# Side-chain replacements in a nanobody against a thioesterase domain-containing protein

The site on the thioesterase domain-containing protein from Halioxenophilus aromaticivorans posed a problem of mixed chemistry. Its helices, strands and loops placed hydrophobic side chains among acidic ones, so a binder had to cover nonpolar surface while compensating polar groups for the water they lost. All structures were predicted, and all changes in binding came from a computational model's assessment of those structures, with nothing measured.

Target sequence: MVVGVVEDWFSEALNWSFQEMHLEHKLGVPTVSIECQFQSACRIGDTIDFSLTLAHLGNSSCTVHIVAQCQDRPVFDTKNILVLTELSAEALVSRPFPESYREKMKPYLEG

Starting nanobody: QVKLQESGGGLVQPGESLTLSCAVSVRIPGVVRRGWYRQAPGKQREMVASIIGRDILEYLDSVKGRFTVSRDNTKNTVKLQMNSLKPEDTAIYYCNAHAMKLYGTQDYWGQGTQVTVSS

Residues were numbered sequentially along each chain, without an antibody numbering scheme. Each trial was made on, and compared with, the working design, meaning the best one up to that point.

1. P29H+G30S, in the binder's CDR1, was predicted to impair binding greatly and was discarded. P29 had rested on target strand residues V67 and Q69, while G30 had only grazed target S51 and T53. The variant could not be placed reliably, and the effects of the two replacements could not be separated.

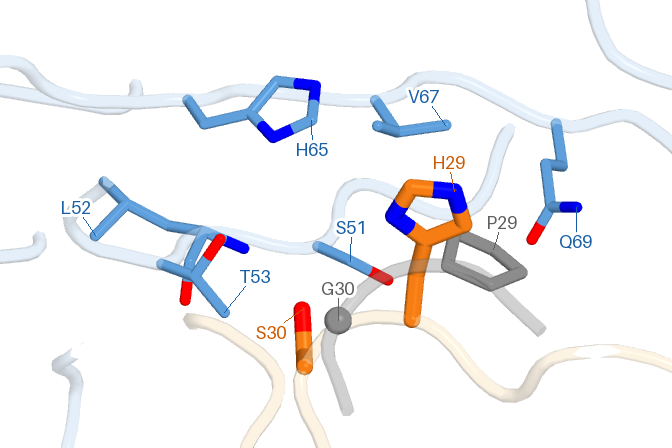
P29H+G30S near target S51, T53, V67 and Q69, with old side chains gray, new ones orange and target residues blue. Throughout, dashed lines are the polar contacts of just the one model drawn; the text goes by what most predictions agree on, which may be fewer bonds.

2. With G30D+R54I, computed binding fell sharply, and the starting design was retained. R54 in CDR2 had lain against the target's terminal G111, but the variant's position was uncertain. Adding a carboxylate while removing a positive charge may have suited this acidic surface poorly.

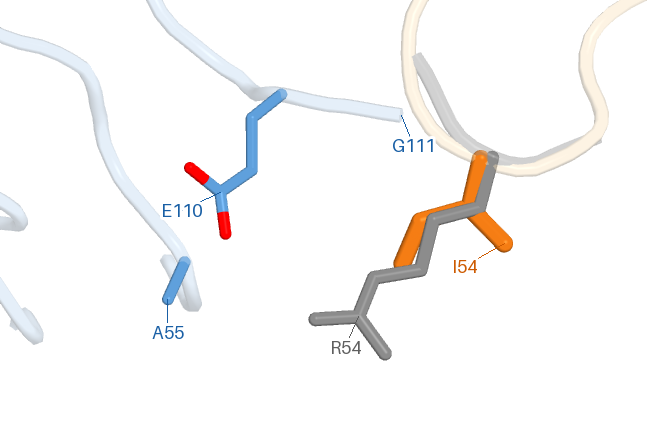
R54I, overlaid on the earlier pose, with target A55, E110 and G111.

3. G53T+L102W was much less likely to bind, by the model, and was dropped. G53 in CDR2 had skimmed target L109, E110 and G111. L102 in CDR3 had contacted target V5, W9 and F50, with a backbone hydrogen bond to F50. No dependable arrangement emerged, though either larger side chain could have caused crowding.

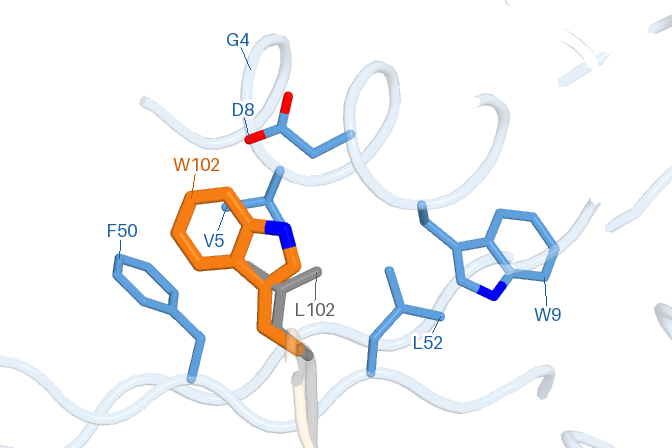
L102W among target V5, D8, W9 and F50.

4. G30R+V31A was expected to hurt considerably and was not kept. It put a long cation near target S51 and T53 and trimmed a valine that had lightly touched target E110 and G111. Although the resulting complex was uncertain, poor outcomes with both charges at binder position 30 suggested a constraint of space or backbone shape.

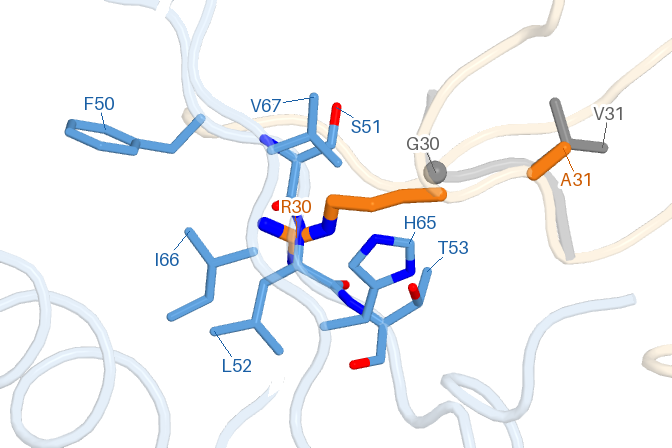
G30R+V31A, overlaid on the earlier pose, with target S51, T53, H65 and V67.

5. L102I lowered computed binding, so the leucine stayed. Isoleucine is similarly hydrophobic but branches closer to the backbone, which may have disturbed the fit against target V5, W9 and F50. The model gave no trustworthy geometry to confirm this.

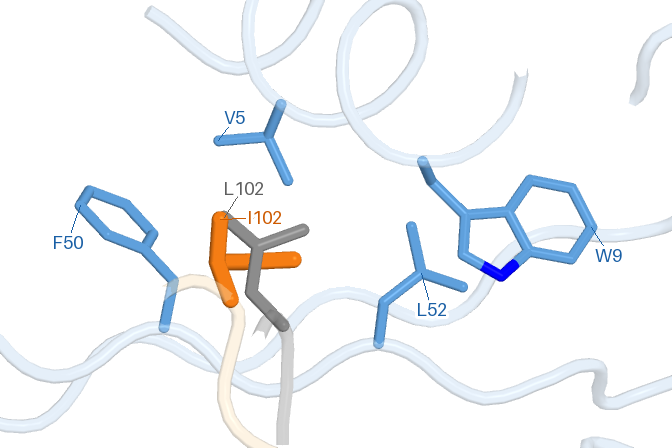
L102I beside target V5, W9, F50 and L52.

6. K101R+L102R was predicted to improve binding and became the working design. R101 preserved the lysine's contacts with target D49 and S51, including the salt bridge to D49. R102 gave up target W9 but kept V5 and the backbone hydrogen bond to F50, and formed a salt bridge with target D8. Arginine plausibly suited this spot because its aliphatic stem could cover nonpolar surface while its tip reached an acid. The binder also shifted: I52 met target P107, and G53 and R54 made backbone hydrogen bonds with target P107 and L109, respectively. Binder M100 lost contact with P107, and binder Y103 its hydrogen bond to D8. Neither replacement could be credited alone.

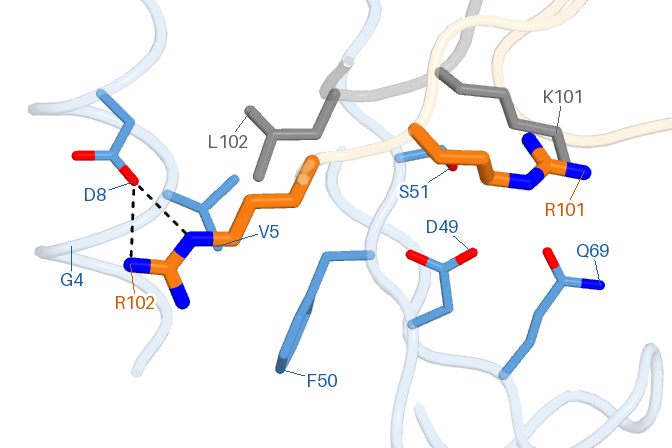
K101R+L102R with target V5, D8, D49, F50 and S51.

7. G53V sent computed binding steeply down and was rejected. The glycine's backbone had been hydrogen-bonded to that of target P107, a close approach that a branched side chain may have obstructed. The variant had no well-defined placement.

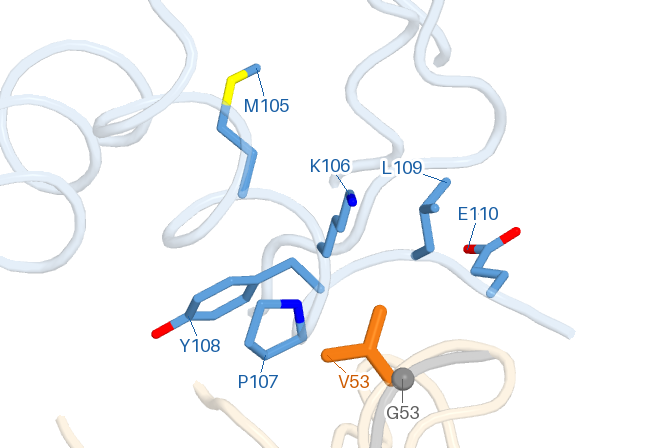
G53V, overlaid on the earlier pose, with target P107, Y108 and L109.

8. P29Y+V32T was far more likely to bind, by the model, and was carried forward. Y29 kept target V67 and Q69 and extended to P74, while T32 still lay against target Y108. Binder V2 gained contact with target D72, and the binder's own Y108 hydrogen-bonded to it. Binder R54 traded a hydrogen bond to target E110 for packing, and binder N73 lost its bond to target G111. The tyrosine ring may have covered the strand surface better than proline, although its contribution was not isolated.

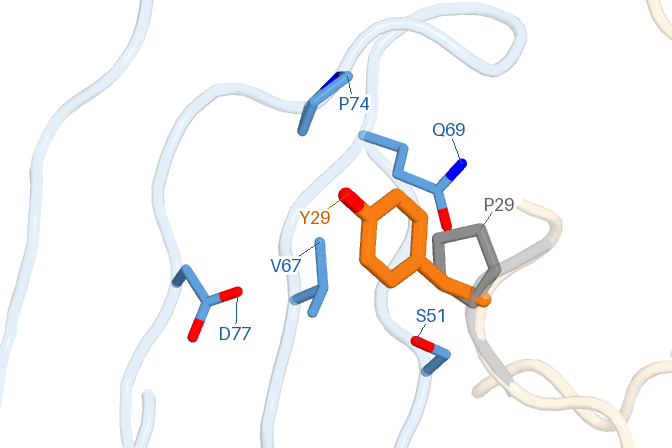
P29Y with target V67, Q69 and P74.

9. For G30T+Y108R, the model predicted a large impairment, and the working design stood. The pair added a branched side chain near target S51 and T53 and removed the binder tyrosine bonded to target D72. Arginine could in principle pair with that aspartate, but no credible complex showed it doing so.

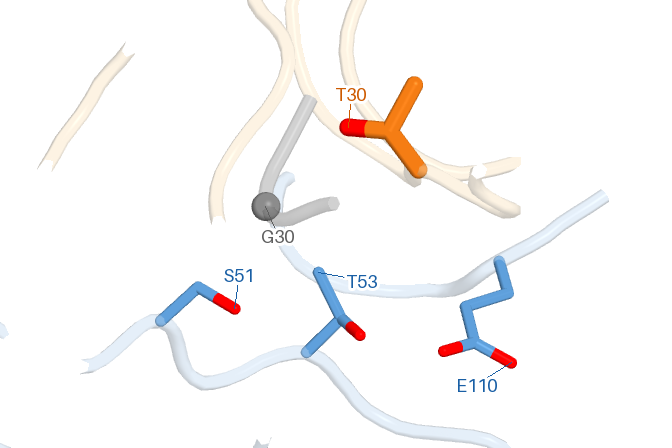
G30T, overlaid on the earlier pose, with target S51, T53 and E110.

10. Y29W+Y108G was expected to hurt badly and was set aside. Tryptophan may have been too bulky for the surface formed by target V67, Q69 and P74, and glycine could not supply a side-chain hydrogen bond to target D72. With the binder's position unresolved, either explanation remained possible.

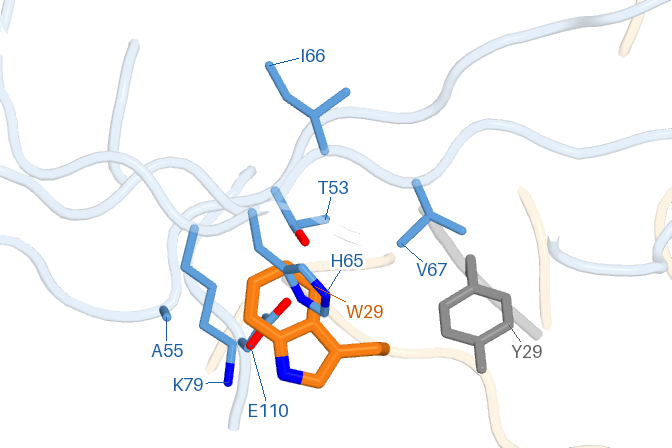
Y29W, overlaid on the earlier pose, with target T53, H65 and V67.

11. G53F made binding much less likely, by the model, and glycine was retained. No reliable placement was found. As with valine, the likely difficulty was fitting a side chain where CDR2 approached target P107.

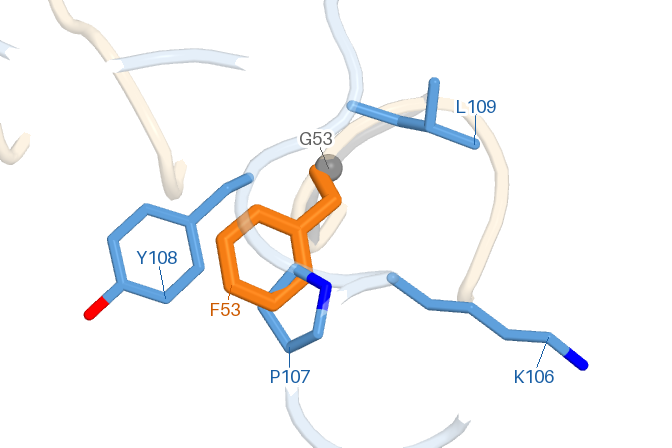
G53F, overlaid on the earlier pose, with target K106, P107, Y108 and L109.

12. Computed binding dropped heavily with G30E+Y103N, which was not adopted. Binder Y103 had lain against target D49 and hydrogen-bonded to it through the backbone. The new geometry was doubtful, so loss of the ring could not be distinguished from loss of the CDR1 glycine.

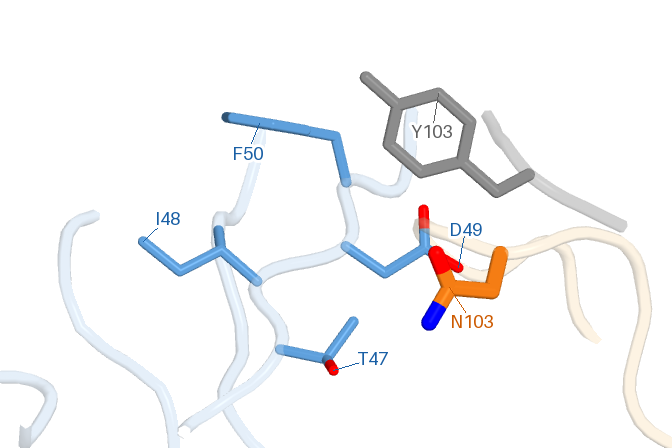
Y103N, overlaid on the earlier pose, with target I48, D49 and F50.

13. Q106E left computed binding essentially unchanged, and the working design kept its glutamine. Neither residue at this CDR3 position engaged the target persistently, which probably explained why the added charge was tolerated. Binder V2 lost contact with target D72 at no evident cost.

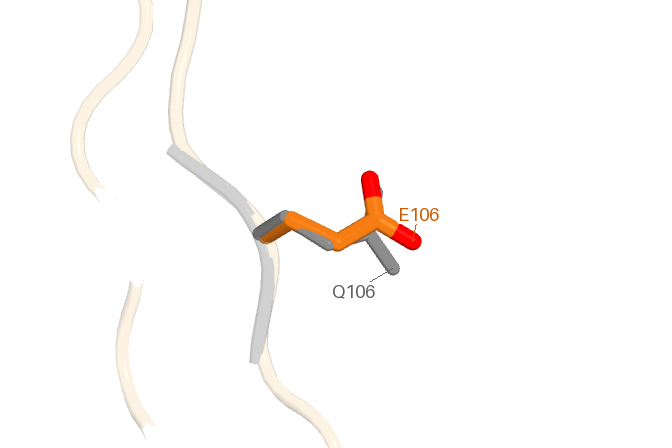
Q106E, with no target residue near enough to be drawn.

14. M100W was expected to help and entered the working design. In CDR3, methionine had touched only target Y108, whereas tryptophan also reached target V5, W9, S51 and L52. The broad indole appeared to fill a largely hydrophobic space between the helices and the strand. Nearby, R101 gained a salt bridge with target D72, R102 packed against target D8, and Y103 met target F50.

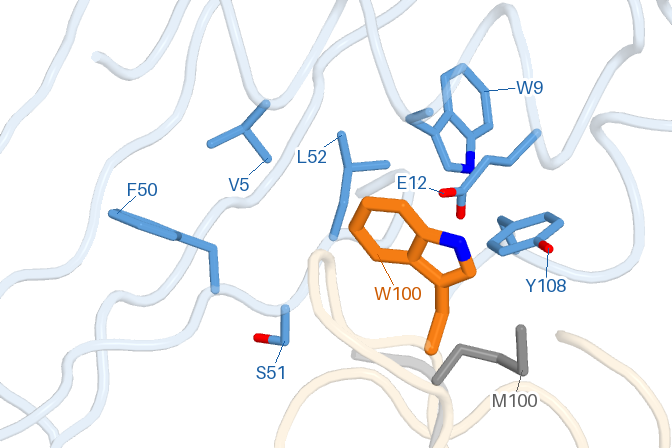
M100W among target V5, W9, S51, L52 and Y108.

15. I52L+G53L was predicted to impair binding severely and was discarded. L52 lost isoleucine's hold on target P107. L53 touched target Y108 and L109, but the backbone hydrogen bonds from CDR2 to P107 and L109 disappeared, as did the contacts of binder R54 with E110 and binder T32 with P107. The new packing and a hydrogen bond from W100 to target E12 apparently could not replace that backbone pairing.

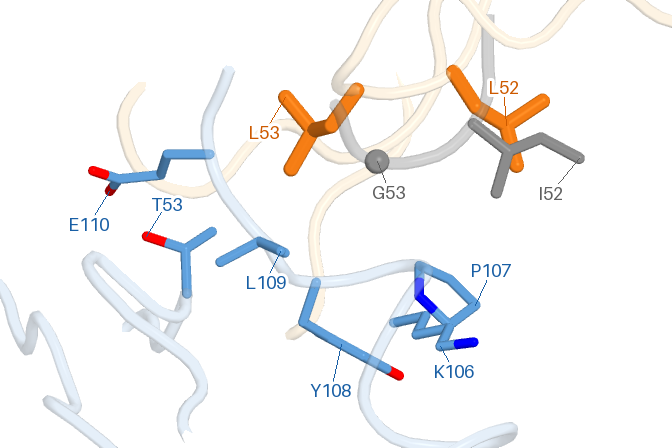
I52L+G53L with target P107, Y108, L109 and E110.

16. I52V+W100L brought a large fall in computed binding and was not retained. V52 still touched target P107, but L100 reached only target Y108, as methionine had. Binder R101 lost its salt bridge to target D72, and T32 and R102 lost target P107 and G4, respectively, although Y29 gained target H65. The contacts pointed to removal of the indole as the main cause, without excluding a cost from valine.

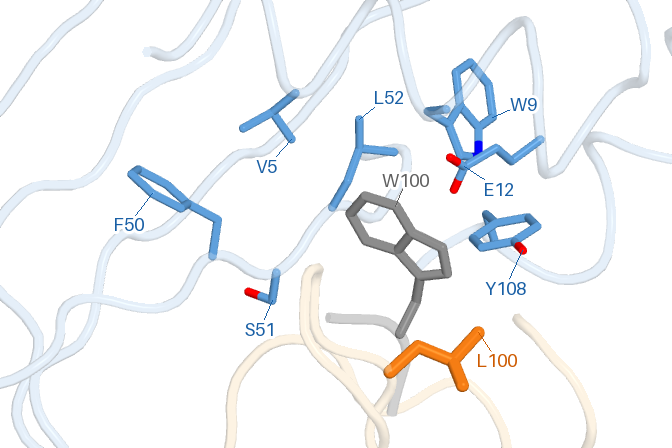
W100L among target V5, W9, L52 and Y108.

The best design overall came from trial 14 and carried P29Y+V32T+M100W+K101R+L102R. By the model, it was far more likely to bind than the starting nanobody, and its interface was predicted with confidence.

Final sequence: QVKLQESGGGLVQPGESLTLSCAVSVRIYGVTRRGWYRQAPGKQREMVASIIGRDILEYLDSVKGRFTVSRDNTKNTVKLQMNSLKPEDTAIYYCNAHAWRRYGTQDYWGQGTQVTVSS

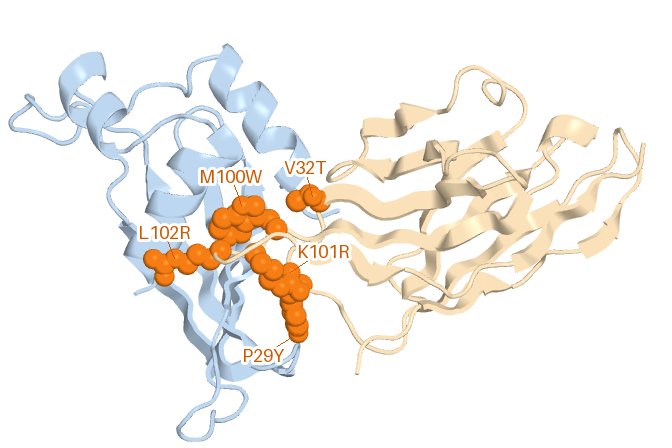
The whole final complex, with the target pale blue, the binder pale orange and side chains that differ from the start as orange spheres.

The predictions favored a CDR3 that combined aromatic bulk with positive charge. Tryptophan at binder position 100 spanned target V5, W9, L52 and Y108, and was the only gain isolated by a single replacement. Arginines at 101 and 102, favored together, paired with target D72 and D8, while the backbone at 102 bonded to target F50. Binder Y103 and Y108 added contacts with target D49 and D72, respectively. In CDR1, the favored pair was tyrosine at 29, over target V67, Q69 and P74, and threonine at 32, against target P107 and Y108. In CDR2, it was I52, G53 and R54 that held the target's C-terminal segment through packing and backbone hydrogen bonds.

The predictions argued most clearly against replacing G53. Every variant lacking G30 also fared much worse, although each carried a second replacement. Isoleucine at 102 was disfavored on its own, whereas tryptophan at 29 or 102, leucine at 100 and removal of binder Y103 or Y108 were disfavored only within pairs. Overall, the model favored rings where nonpolar surface was available, long cations beside the target's acids, and glycine where the loops passed close to the target.